# Fitting a minibinder to the strand edge of an oxidoreductase

The surface our binder covers is the exposed edge of a β-strand, with a helix on one side and loops and further strands on the other. It belongs to an oxidoreductase, and the minibinder has 94 residues. Every verdict on binding here is computed from predicted structures, with nothing measured.

Target: MTGGPGSTTSEFVRDVMTPGVVAVRPDASLVEAAQLMRAQDIGDVVVADGQDVVGVLTDRDIAVRAVAEGLDPLTVSAGAVCTPDPVMVVPDDPVSAAIALMRARAVRRLPVVENGLPVGMVSLGDLAEARDPDSALADISRAAPDGARDSGGRDTL

Starting binder: SSFEAEAVATDEDGVEYRWVARAEPIDAASGGPVYLLQVINENDDPPSLSYLLAHADDALAFLRRLAENEPNPAQREIIERLADEFEAWAERNR

Binder Tyr51 and Leu53 pair with that edge, backbone to backbone, at target Ala23 and Val21. The binder's helix lies against target Ala39 and Gln40. Each trial starts from the current lead, the best design so far, and is judged against it.

## Trial 1: Leu53→Tyr/Arg65→Ser

With Leu53→Tyr/Arg65→Ser, predicted affinity falls. In the current lead, Leu53 rests on target Pro118 and Arg65 on target Gln40. The variant has no reliable pose, and we cannot divide the blame.

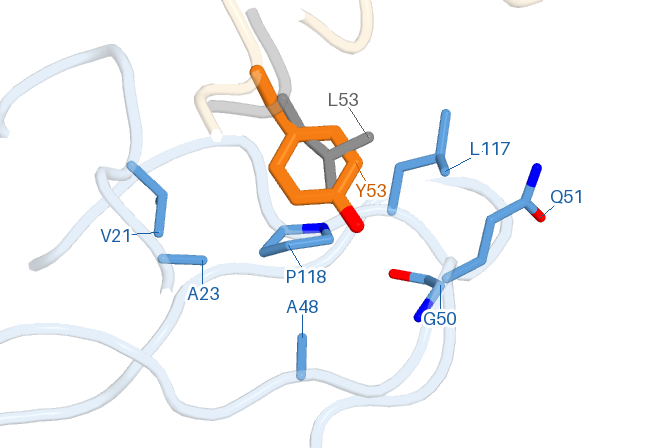
Leu53→Tyr, with the old side chain gray, the new one orange, and target residues, including Val21 and Pro118, blue. Each close-up shows one of several predicted models, with close polar atoms joined by dashes; the discussion ignores those that don't recur across predictions.

## Trial 2: Arg65→Ser

Arg65→Ser alone is disfavored by the calculation. Arginine lies close to the like charge of target Arg154, yet replacing it does not help. Serine may be too short to cover target Gln40, though there is no dependable structure to check.

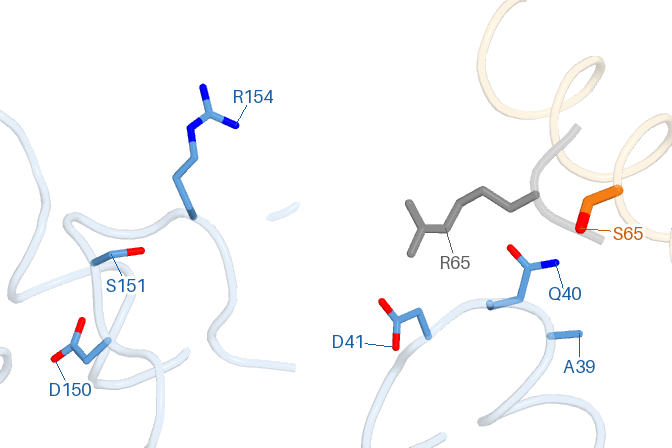
Arg65→Ser near target Gln40, Asp41 and Arg154.

## Trial 3: Asp27→Ala/Arg65→Ala

Computed binding goes down with Asp27→Ala/Arg65→Ala. Asp27 only grazes target Leu117, so shortening Arg65 is the likelier cause. That remains an inference, since the changes come together and the pose is uncertain.

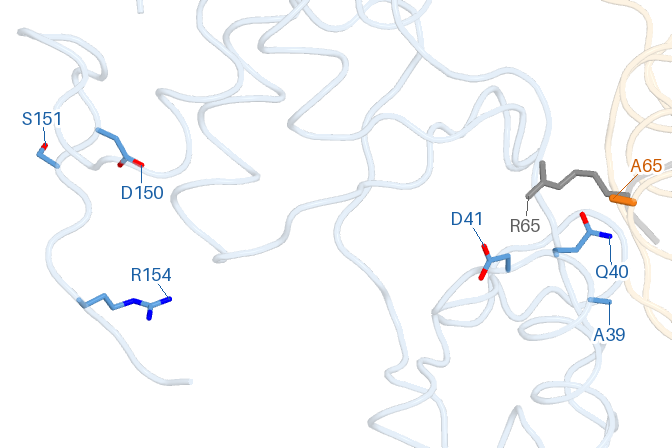
Arg65→Ala near target Ala39, Gln40 and Asp41.

## Trial 4: Asn69→Glu

Asn69→Glu lowers predicted affinity. The asparagine touches target Ala39 and hydrogen-bonds to its backbone. Glutamate cannot donate such a bond, which may explain the loss, but the variant cannot be placed with confidence.

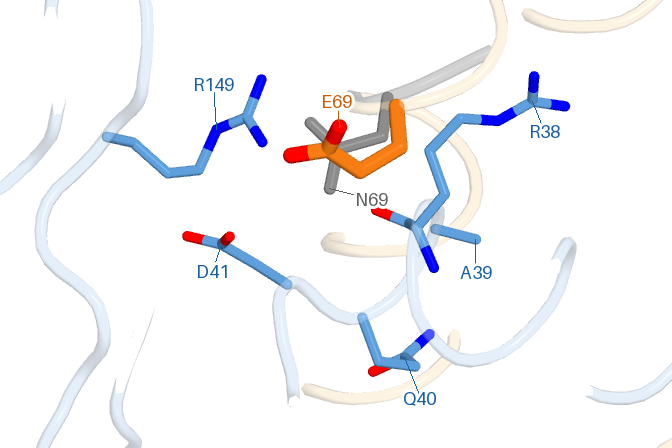
Asn69→Glu, laid onto the earlier pose, beside target Arg38 and Ala39.

## Trial 5: Tyr51→Gln/Arg65→Ser

The calculation strongly disfavors Tyr51→Gln/Arg65→Ser. Tyr51 lies across target Ala23, Val24, Arg25 and Ala48, and hydrogen-bonds to the target backbone at Ala48 and Gly50. No trustworthy pose emerges, but the drop exceeds that of Arg65→Ser alone, suggesting that polar glutamine suits this patch poorly.

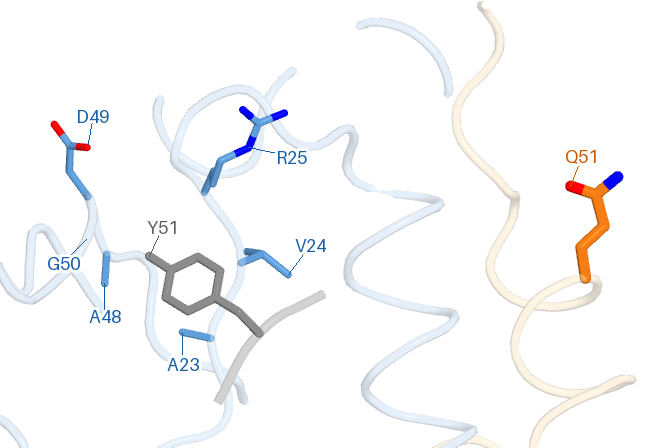
Tyr51→Gln, overlaid on the earlier pose, near target Ala23, Arg25 and Ala48.

## Trial 6: Leu52→Phe/Phe62→Arg

With Leu52→Phe/Phe62→Arg, predicted affinity rises sharply, and this becomes the current lead. Leu52 lay along target Gly20, Val21 and Val22, whereas Phe52 reaches Val22, Leu36 and Gln40, the target patch that Phe62 covered. Arg62 still touches Val22, keeps the backbone hydrogen bond to Gln40, and adds one from its side chain.

The two seem to share the work, with a ring covering the nonpolar patch and arginine engaging the amide beside it. This trial cannot credit either alone.

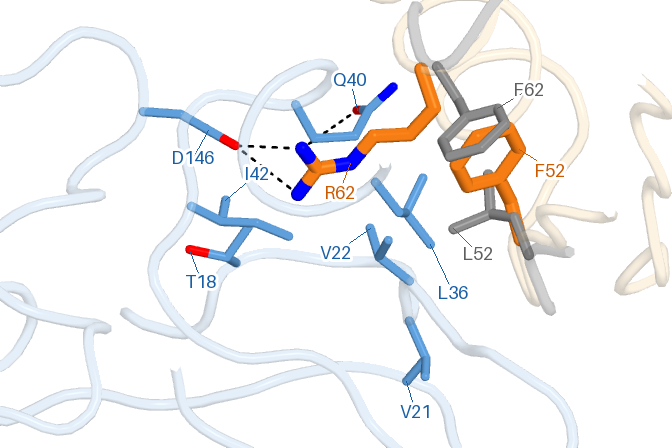
Leu52→Phe/Phe62→Arg against target Val22, Leu36 and Gln40.

## Trial 7: Arg62→His/Arg65→Tyr

Arg62→His/Arg65→Tyr sends computed binding far down. Both arginines contact target Gln40 in the current lead. Stiffer rings may fail to reproduce their reach, although the variant's placement is unresolved.

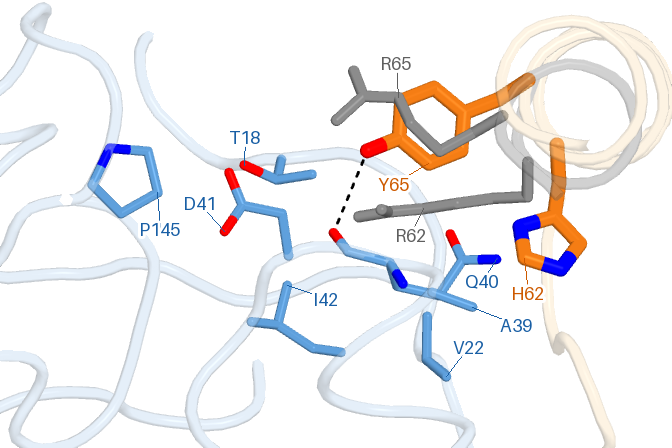
Arg62→His/Arg65→Tyr around target Val22, Gln40 and Asp41.

## Trial 8: Ser48→Asp/Arg65→Ser

For Ser48→Asp/Arg65→Ser, predicted affinity falls steeply. Asp48 touches target Glu32 as serine did, but now two negative charges meet. Ser65, meanwhile, only brushes target Ala39 and Gln40. Repulsion and lost packing probably both contribute.

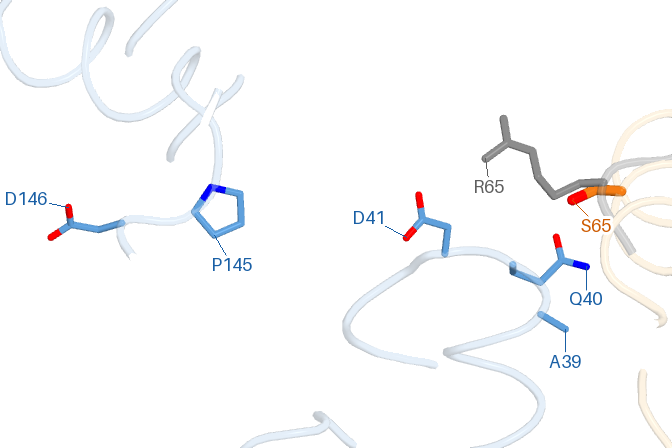
Arg65→Ser beside target Ala39, Gln40 and Asp41.

## Trial 9: Leu49→Ile

Leu49→Ile is favored by the calculation, and we carry it forward. The backbone hydrogen bond to target Glu32 stays, contact with target Arg25 drops out of this model, and binder Leu53 settles onto target Val21. Branching at the β-carbon suits strands, so isoleucine may steady the pairing.

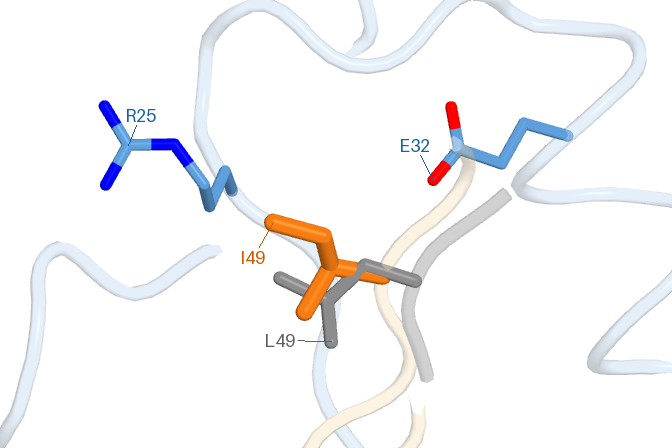
Leu49→Ile beside target Arg25 and Glu32.

## Trial 10: Arg62→Phe

With Arg62→Phe, computed binding goes down a long way. The ring still touches target Val22 and Gln40, but the hydrogen bonds to Gln40 vanish. Binder Phe52 shifts off target Leu36 and Gln40 toward Gly20 and Val21, as though the two rings compete for one patch.

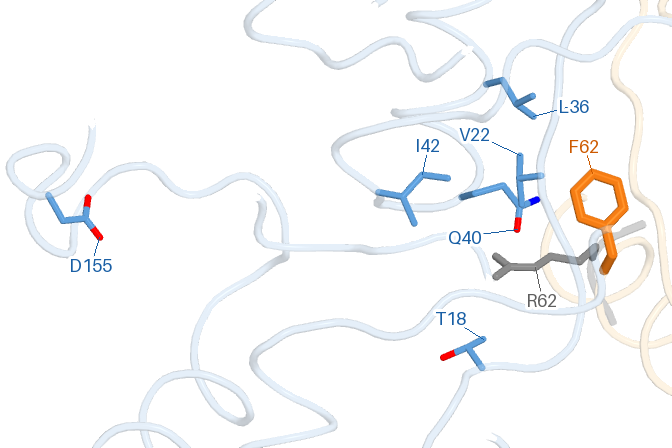
Arg62→Phe among target Val22, Leu36 and Gln40.

## Trial 11: Tyr51→Glu/Arg65→Ser

Tyr51→Glu/Arg65→Ser is heavily disfavored by the calculation. It removes both the ring over target Ala23, Val24 and Arg25 and the arginine against target Gln40. We have no credible pose to show what replaces those contacts.

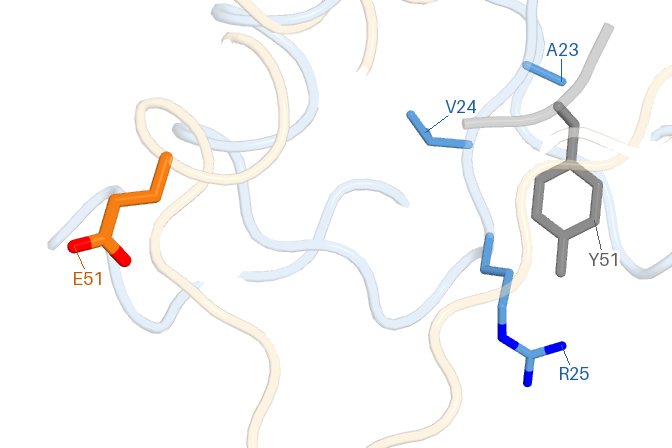
Tyr51→Glu, superposed on the earlier pose, near target Ala23, Val24 and Arg25.

## Trial 12: Tyr51→Glu

Take Tyr51→Glu by itself, and predicted affinity again falls sharply. You might expect target Arg25 to welcome an acid, but no convincing complex appears. Covering Ala23 and Val24 on the target with a charged group probably costs too much in lost hydration.

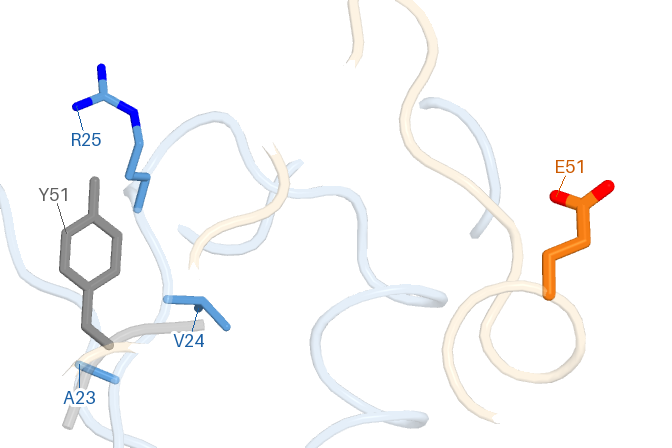
Tyr51→Glu, laid onto the earlier pose, facing target Ala23, Val24 and Arg25.

## Trial 13: Asp27→Gly

Computed binding goes up with Asp27→Gly, which joins the current lead. Either residue only skims target Leu117, and the gains appear next door. The backbones of binder Ala28 and Ser30 hydrogen-bond to target Asn115 and Glu114 respectively, and binder Ala29 meets Glu114. Glycine's flexibility may let this segment move closer.

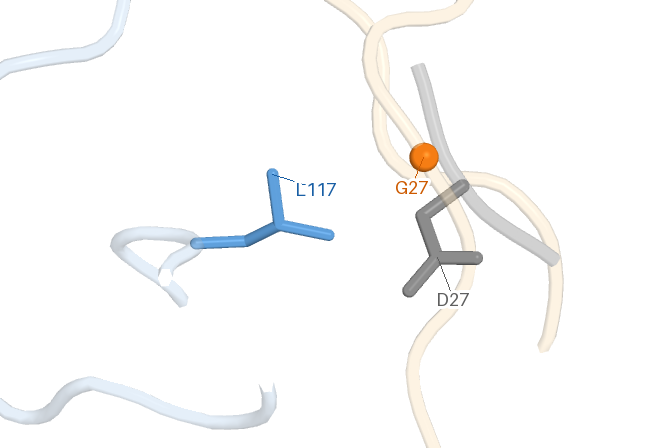
Asp27→Gly next to target Leu117.

## Trial 14: Arg62→Leu

Arg62→Leu leaves predicted affinity about level, so arginine stays. Leucine gives up the side-chain hydrogen bond to target Gln40 but keeps the backbone one, and touches target Gly20 and Val22. Binder Phe52 loses target Leu36. Arginine's charge thus looks dispensable, and phenylalanine's trouble at position 62 may be its shape.

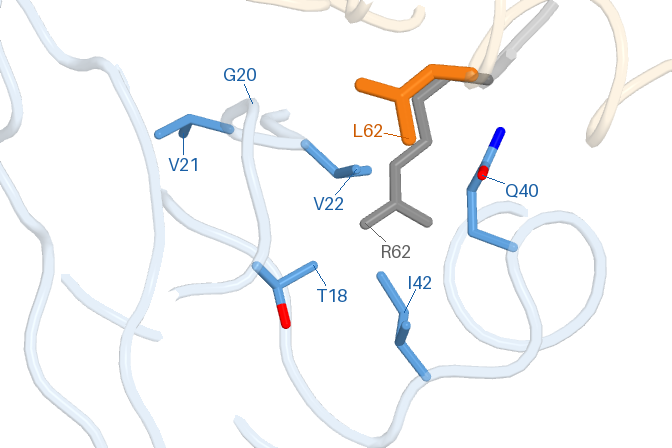
Arg62→Leu near target Gly20, Val22 and Gln40.

## Trial 15: Phe52→Trp/Leu53→Tyr

The calculation disfavors Phe52→Trp/Leu53→Tyr. Tyr53 gains contact with target Ala48 and a hydrogen bond to the backbone of target Gly50. Trp52, however, keeps only Val22 of the target patch, and binder Arg62 loses its backbone bond to Gln40. Tryptophan may be too bulky, though neither change is tested alone.

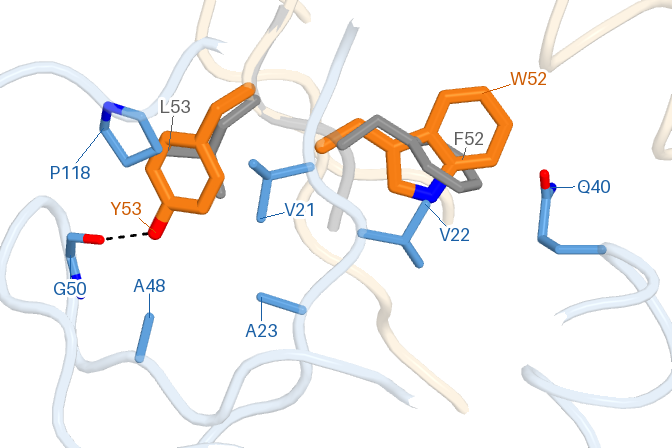
Phe52→Trp/Leu53→Tyr among target Val22, Gln40, Gly50 and Pro118.

## Trial 16: Ala29→Tyr/Tyr51→Leu

With Ala29→Tyr/Tyr51→Leu, predicted affinity rises, and both changes are kept. Where alanine touched only target Glu114, Tyr29 also reaches target Met17, Pro91 and Val119, although binder Ala28 and Ser30 lose their hydrogen bonds to the target. Leu51 preserves tyrosine's strand pairing and packing. The added nonpolar contact plausibly helps, but we cannot separate the two effects.

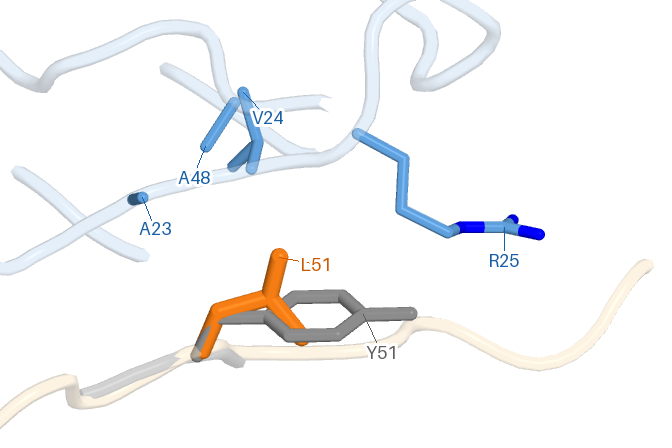
Tyr51→Leu over target Ala23, Val24 and Arg25.

## Trial 17: Ile26→Val

After Ile26→Val, computed binding is essentially unchanged, and isoleucine remains. The shorter valine keeps target Gln51 and loses target Leu117, suggesting that this particular contact adds little.

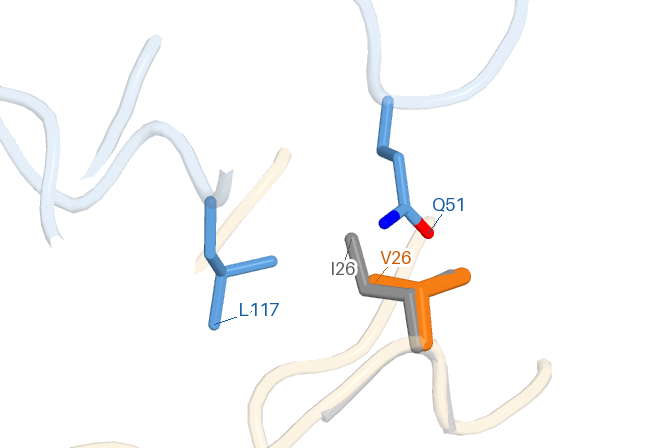
Ile26→Val beside target Gln51 and Leu117.

## Asp27→Gly/Ala29→Tyr/Leu49→Ile/Tyr51→Leu/Leu52→Phe/Phe62→Arg

The best design overall comes from trial 16. Its interface is confidently modelled, and its predicted binding is far better than that of the starting binder.

Final binder: SSFEAEAVATDEDGVEYRWVARAEPIGAYSGGPVYLLQVINENDDPPSISLFLAHADDALARLRRLAENEPNPAQREIIERLADEFEAWAERNR

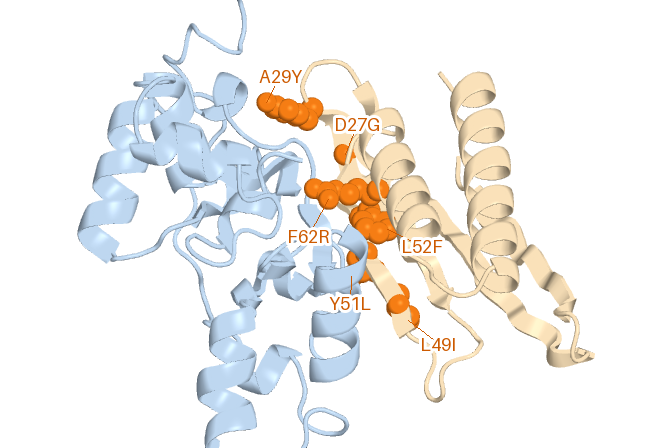
The whole final complex, with the target pale blue, the binder pale orange, and side chains that differ from the start as orange spheres.

So what does this target want? The predictions favor a binder strand paired to target Ala23 and Val21 through positions 51 and 53. Along it they favor isoleucine at 49, leucine or tyrosine at 51, phenylalanine at 52 over target Val22, Leu36 and Gln40, and leucine at 53.

On the binder's helix, they favor arginine or leucine at 62, arginine at 65 and asparagine at 69, gathered around target Ala39 and Gln40. In the final model, Arg65 also forms a salt bridge with target Asp41. On the other flank, glycine at 27 is favored, and tyrosine at 29, tested only alongside Leu51, covers a nonpolar target patch.

The calculations argue against glutamate at 51 or 69, serine at 65, and a second phenylalanine at 62 beside Phe52. Less firmly, because these changes came in pairs, they also discourage glutamine at 51, tryptophan at 52, and an acid at 48 facing target Glu32.